Reading the interface of a minibinder for glycerol-3-phosphate cytidylyltransferase

The starting design is an 86-residue minibinder that lays its second and third helices, and the loop between them, against a mostly helical patch of bacterial glycerol-3-phosphate cytidylyltransferase. All structures and outcomes here are computed predictions, with no experiment behind them.

Target sequence: MKKILTFGVYDYFHIGHLRLFKQCKQYADYLIVAVQDGAYIRKYKPDARIMYSTSERIEILNSIREVDKVVVYQMVSVEELEKIDFDILALGEDHRGGRFDLVEQWCQTHGKDVVRLKRTPGICSSEIKKELSKMD

Starting binder sequence: DKERKRLVKEFSKVYNKAIKRLESIKKKYADNPKLLKAVEKFMKFARILMKEVETDYPADEIKKAIKTLERQFKMFLKKHGFSVNQ

Predicted complex (target, then binder):
Amino acid sequence: MKKILTFGVYDYFHIGHLRLFKQCKQYADYLIVAVQDGAYIRKYKPDARIMYSTSERIEILNSIREVDKVVVYQMVSVEELEKIDFDILALGEDHRGGRFDLVEQWCQTHGKDVVRLKRTPGICSSEIKKELSKMD
Amino acid sequence: DKERKRLVKEFSKVYNKAIKRLESIKKKYADNPKLLKAVEKFMKFARILMKEVETDYPADEIKKAIKTLERQFKMFLKKHGFSVNQ
């Protein structure tokens, strides 16, 4: 059984997130979604506006048919990847440079595949938050 | 801050020792292209990690990065039949 792993905040869950998960399921039978710890975001990204708590985001993700397991992570790193049993790492188009290059290279030297996911144009959580703030 | 700067210096020491050893391995085994490719891949991993430590990592993540570099380098040396010390 092949296991695919993807990372994200997944605040304001939307059709773009679901389509990314459906893409993951084309590569593997088992989808692990790593959701970023809200306490970590508040500590190191003080300007970030996160609507849902970590537990609320987990609750939503566990309700999605395509998602087989949800884990919590703090920052994308080799240490976080080493804790998770996976065969394929799925990176979004915006997961480039810096720490993402590190984990991609680590995967390549440790028998793990890396795939790139396509985003749905014009759909993202920051745009939804922006439109909602205009309505009040 | 002071703690972050101290940890960057600590990481740099581990990084420089690893790079120096890998450069020596490249010179000594220049006729082994498979080993040289492995060395180059590890050096790239280490350089990217060094850049992230210098520019982006908070102190807690730098502590983890020091352990990661030490562990990954030890594993690399063992895999290729080199002594972990020196």

On binder helix 2, F45, I48 and L49 gather around the target's L102. To one side, K41 and K44 meet target Q105; to the other, E52 and D56 reach target R99. The binder's loop rests on target Y44 and M75. Helix 3 adds salt bridges, from D60 to target K43 and from R71 to target E82. This design is the current lead until another outranks it.

Binder L49 lies against target L102. What does L49N do? The design ranks worse and is set aside. It cannot be placed on the target with confidence, so its contacts are unknown, but a short, polar asparagine is probably a poor partner for a leucine.

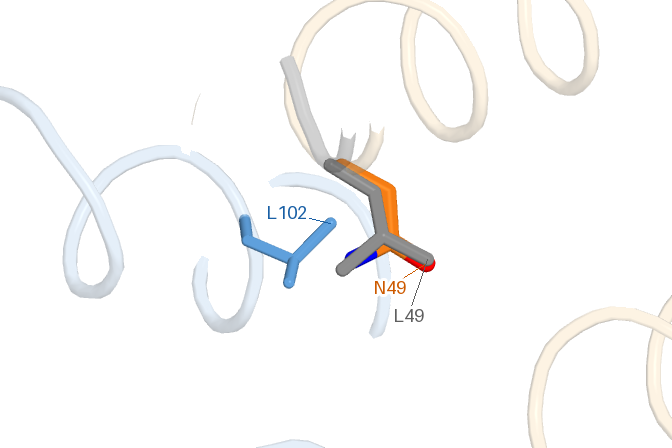
L49N beside target L102, with the old side chain in gray, the new one in orange and the target in blue. Dashes in these pictures mark polar contacts in a single prediction; the text goes by what most predictions agree on, which may be fewer bonds.

Binder I48 and L49 both touch target L102. How does I48V/L49P fare? Predicted affinity falls, and no reliable pose emerges. Proline tends to disrupt a helix and valine has less reach than isoleucine, so either mutation could be responsible.

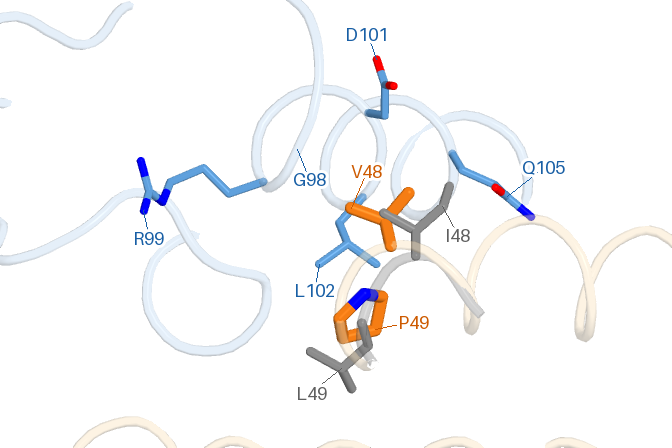
I48V/L49P laid onto the earlier design's pose, with target G98, R99, D101, L102 and Q105.

What if L49Y offers target L102 an aromatic ring in place of the binder's leucine? This design ranks far better and becomes the current lead. Y49 keeps the contact with L102, while binder I48 now reaches target Q105 and binder D56 gains a backbone hydrogen bond to target R99. The larger ring may fill the space more fully and help seat helix 2.

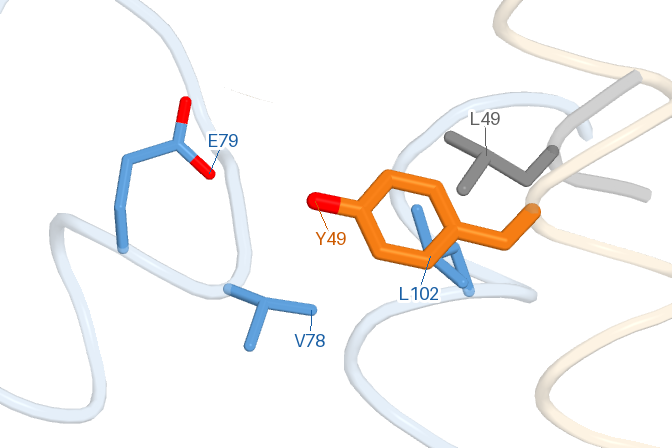
L49Y with target V78, E79 and L102.

Binder K41 makes a backbone hydrogen bond to target Q105, and binder Q72 now touches target V78 and hydrogen bonds to E82, W106 and H110. What comes of K41S/Q72E? The pair is predicted to improve binding, and both mutations join the current lead. S41 keeps the backbone bond and adds a side-chain bond to Q105. E72 still bonds to W106 and H110, though it sits near the like charge of E82. Glutamate may accept those bonds well enough to offset the repulsion, but neither mutation can be credited alone.

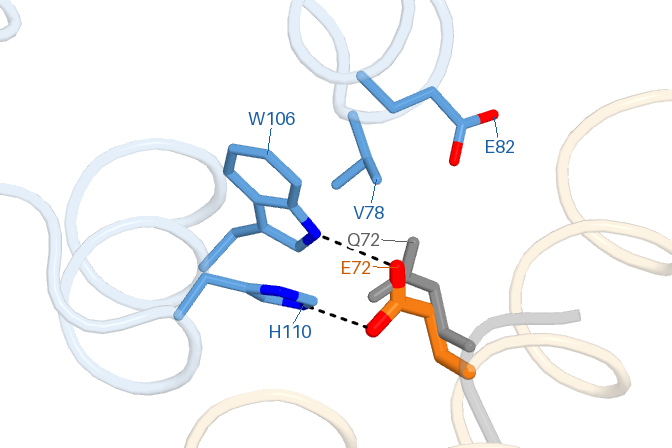
Q72E among target V78, E82, W106 and H110.

Binder E52 rests on target G98. Does shortening it with E52D matter? The mutation is predicted to be harmful and is dropped. D52 still touches G98 and even adds a hydrogen bond to the backbone of target R99, so the contacts do not explain the loss. Aspartate's poorer fit to a helix may contribute.

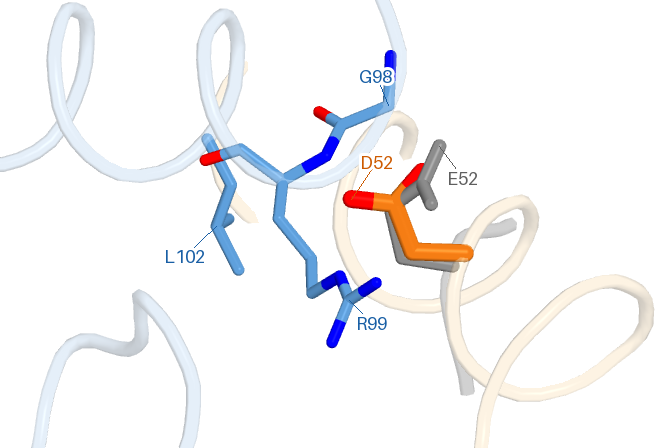
E52D near target G98, R99 and L102.

Binder S41 bonds to target Q105, and binder K64 lies against target E79. What happens with S41Y/K64R? Predicted affinity falls sharply. Y41 loses the bonds and only grazes target Q105 and T109, while R64 hardly meets E79. The ring may be too bulky to settle beside Q105, although the two effects cannot be separated.

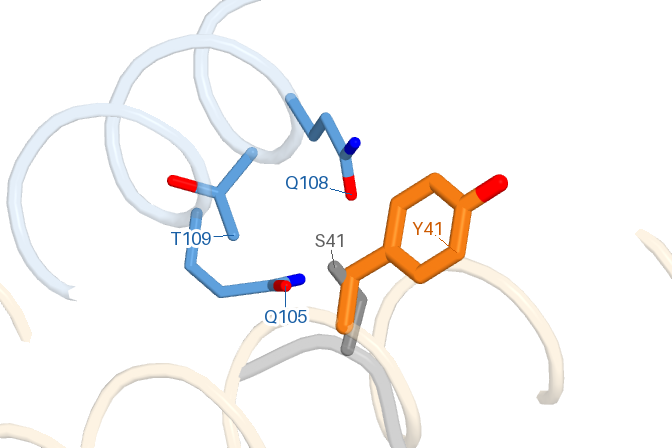
S41Y with target Q105, Q108 and T109.

Binder D56 forms a salt bridge with target R99. What follows when D56G removes the side chain? The design ranks about the same, and the current lead keeps D56. G56 makes a backbone hydrogen bond to R99. The salt bridge seems to add little, perhaps because water competes for its charges.

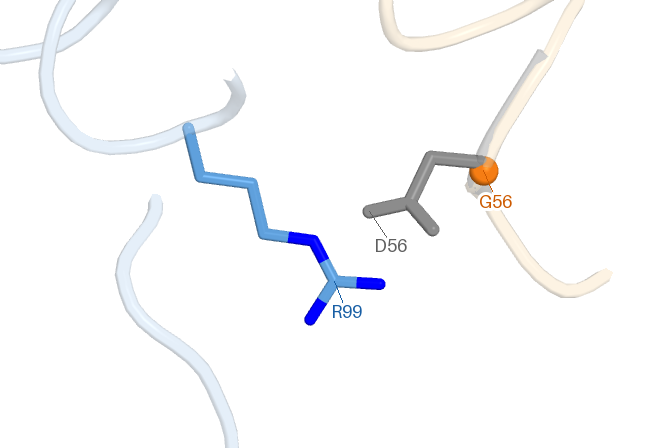
D56G next to target R99.

Binder S41 bonds to target Q105, and binder E72 to target W106 and H110. Where does S41P/E72R rank? It ranks far worse. P41 makes only faint contact with target Q105 and T109. R72 touches and bonds to H110 but loses W106, and binder T68 leaves target V78. Although the like-charge pairing with target E82 is gone, no salt bridge replaces it. Proline may distort helix 2, arginine may fit poorly, or both.

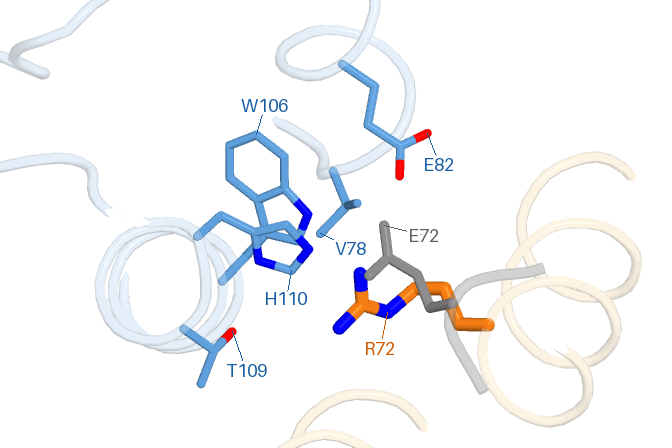
E72R with target V78, E82, W106, T109 and H110.

Binder K44 leans on target Q105, while binder D60 makes a salt bridge with target K43 and a hydrogen bond to Y44. What is the effect of K44T/D60Y? It is predicted to impair binding severely. T44 still touches Q105, but Y60 trades both partners for a hydrogen bond to target Q74. The bulky ring or threonine's weaker preference for helices could be the cause; the lost bonds need not be.

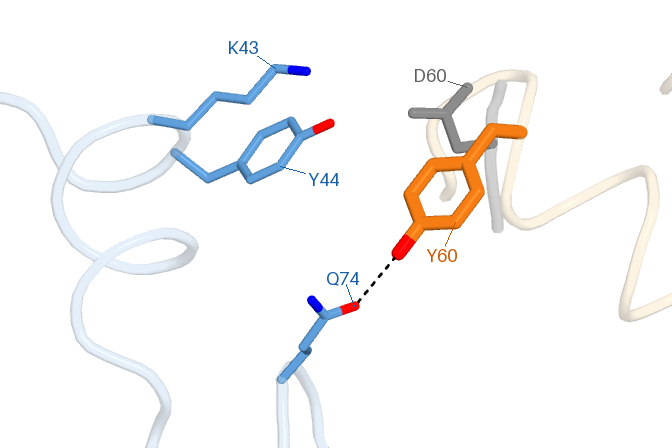
D60Y with target K43, Y44 and Q74.

How about D60E, which lengthens the binder acid facing target K43 and Y44? Predicted affinity holds about level, and D60 stays. E60 makes the same salt bridge and hydrogen bond, which suggests that there is room for the extra carbon.

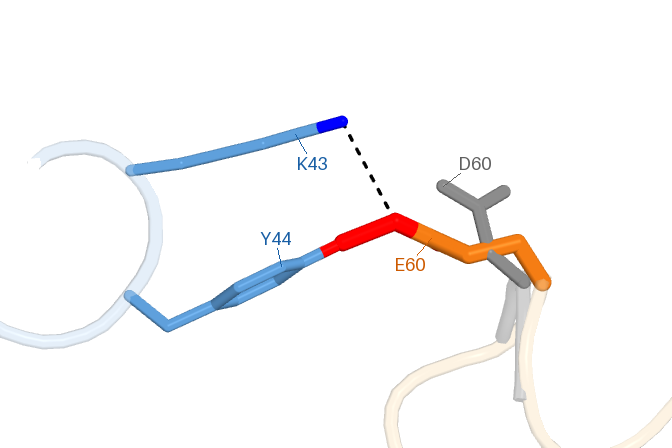
D60E beside target K43 and Y44.

What does E52F do, putting a ring where the binder's glutamate meets target G98? The design ranks far worse than the current lead. F52 touches G98 without finding another partner, and binder D60 loses its salt bridge with target K43. A rigid ring may be hard to accommodate so close to the target's backbone, and the lost bridge could be a sign that the binder shifts.

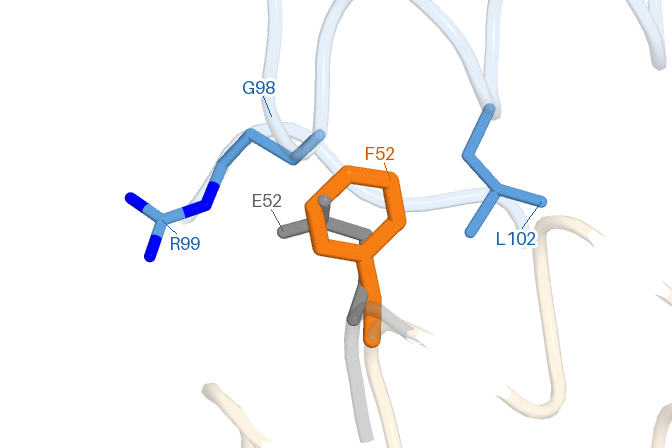
E52F near target G98, R99 and L102.

Binder S41 holds target Q105 by both backbone and side-chain hydrogen bonds. How does S41D compare? Predicted affinity falls, so serine stays. D41 retains only the backbone bond. That difference alone need not explain the result, since aspartate also holds a charge close to the helix, where it may be costly to strip of water.

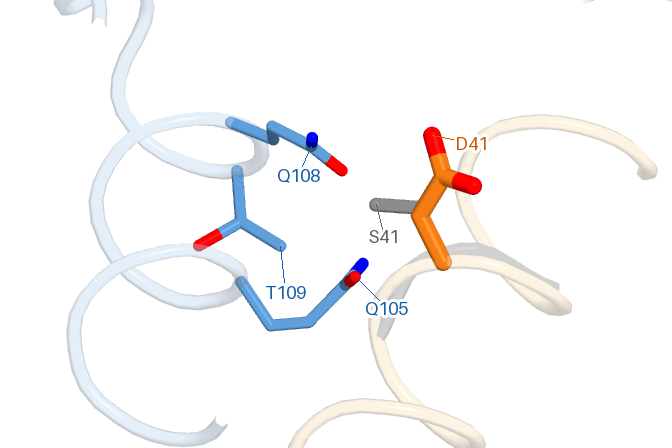
S41D with target Q105, Q108 and T109.

Binder E72 bonds to target W106 and H110 beside the negative E82. What happens when E72M removes its charge? The design ranks worse. M72 lies against W106 but makes neither hydrogen bond. Elsewhere, binder F45 gains contact with target Q105, binder S41 loses its side-chain bond to it, and binder T68 parts from target V78. The bonds at position 72 appear to be worth more than relief from the repulsion.

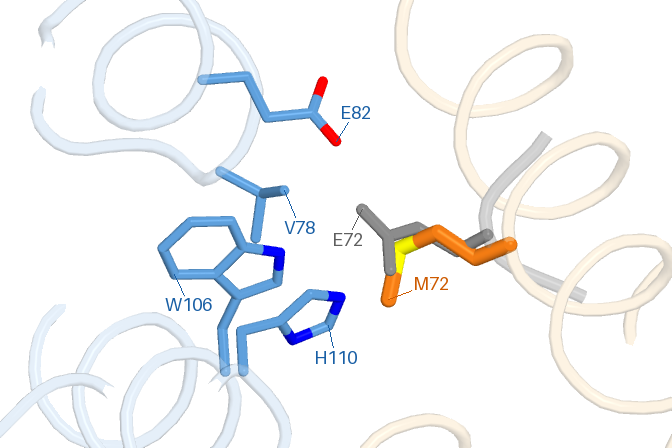
E72M among target V78, E82, W106 and H110.

In the current lead, binder E52 touches only target G98. What does E52L bring? Predicted affinity rises, and this design takes over as the current lead. L52 contacts target G98, R99 and L102. A medium-sized aliphatic side chain probably extends the nonpolar cluster around L102 without the bulk of a ring.

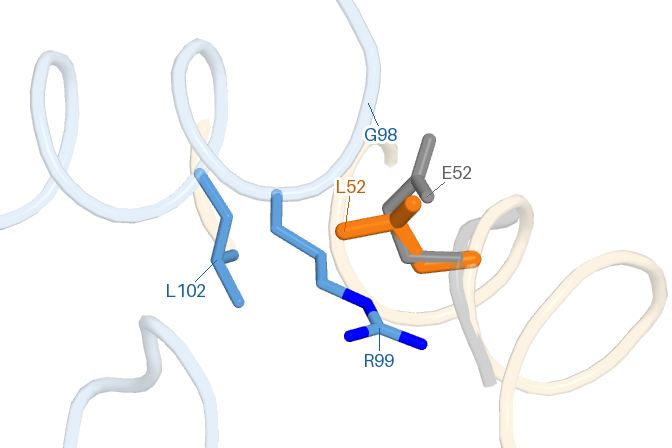
E52L near target G98, R99 and L102.

Binder S41 still bonds to target Q105, and binder D60 pairs with target K43. How does S41E/D60P turn out? The pair is predicted to be harmless, but brings no clear gain and is not kept. E41 preserves the backbone bond to Q105, while P60 gives up the salt bridge and just brushes target Y44. Proline is often tolerated at the start of a helix, where this one sits. Unless the mutations offset each other, the bridge seems dispensable.

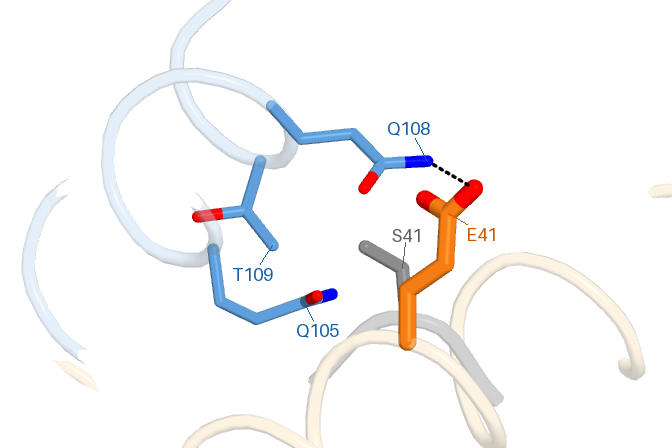
S41E with target Q105, Q108 and T109.

Binder L52 spans target G98, R99 and L102. What if L52W enlarges it? Predicted affinity falls steeply, and leucine remains. W52 lies on target G97 and G98 and bonds to the G98 backbone, but loses R99 and L102. As with phenylalanine, the ring probably cannot fit where leucine does.

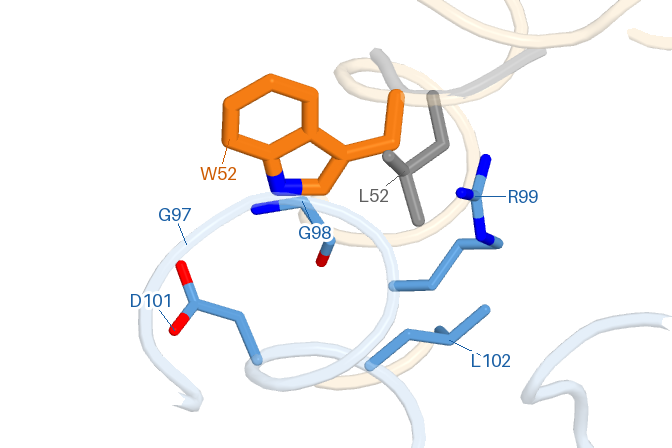
L52W with target G97, G98, R99, D101 and L102.

Binder F45 sits among target V78, L102 and W106, and binder K64 touches target E79. What results from F45N/K64G? The design ranks far worse. N45 contacts target L102 and Q105 but loses V78 and W106, and G64 scarcely reaches E79. Binder S41 loses its backbone bond to Q105, and binder K44 and I48 lose their packing there. I48 now meets target G98, and binder E61 nears the like charge of target E80. Removing the central ring plausibly unseats helix 2, though glycine may also weaken helix 3.

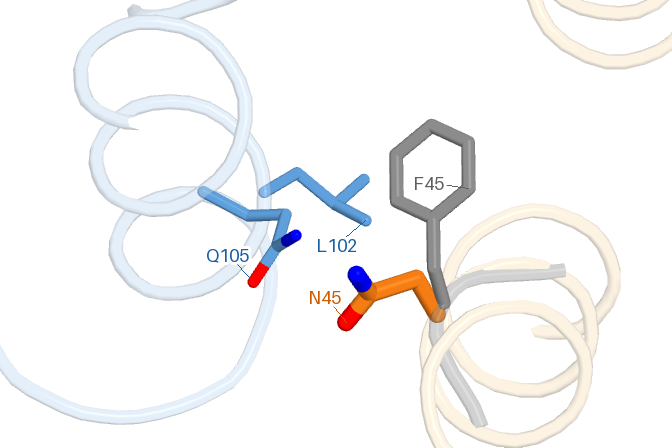
F45N with target L102 and Q105, the old binder laid onto the new pose.

Binder S41 uses its hydroxyl to bond to target Q105. Does removing it with S41A make a difference? The ranking is essentially unchanged, and the current lead stands. A41 keeps the backbone bond, so the hydroxyl seems optional, or alanine's strong preference for helices makes up for it.

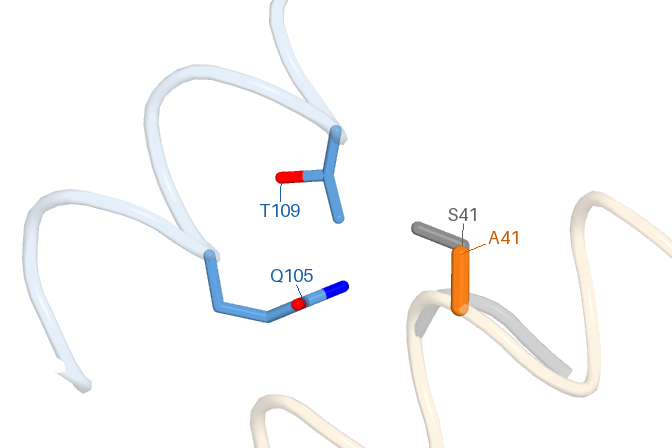
S41A beside target Q105 and T109.

The best design overall carries K41S/L49Y/E52L/Q72E. It ranks far better than the start, and its interface is predicted with confidence.

Final binder sequence: DKERKRLVKEFSKVYNKAIKRLESIKKKYADNPKLLKAVESFMKFARIYMKLVETDYPADEIKKAIKTLEREFKMFLKKHGFSVNQ

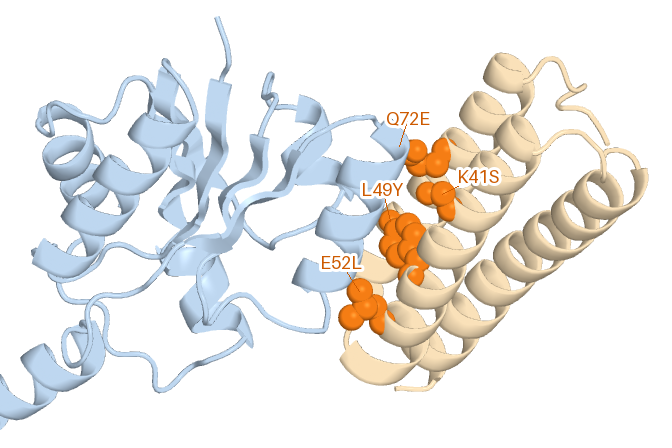
The whole final complex, with the target in pale blue, the binder in pale orange and the side chains of K41S/L49Y/E52L/Q72E as orange spheres.

For this target, the predictions favor a well-fitted nonpolar cluster around its L102, supplied by binder positions 45, 48, 49 and 52. Tyrosine at 49 gives the largest predicted gain, and in the final model it also hydrogen bonds to target E79. Position 52 does best with leucine, ahead of either acid and far ahead of the rings. Phenylalanine at 45 links target V78, L102 and W106 and looks worth keeping, though it is only changed as part of a pair.

Around that core, the predictions favor a hydrogen-bonding side chain such as glutamate at binder position 72, facing target W106 and H110. Serine or alanine suits binder position 41, preserving the backbone bond to target Q105. The salt bridges from binder positions 56 and 60 seem to matter less.

In the binder, the predictions argue against asparagine at 49, aspartate at 41 or 52, aromatic rings at 52 and methionine at 72. With less certainty, because the evidence comes from paired mutations, they also disfavor proline within helix 2, tyrosine at 41 or 60, arginine at 72 and replacing K64.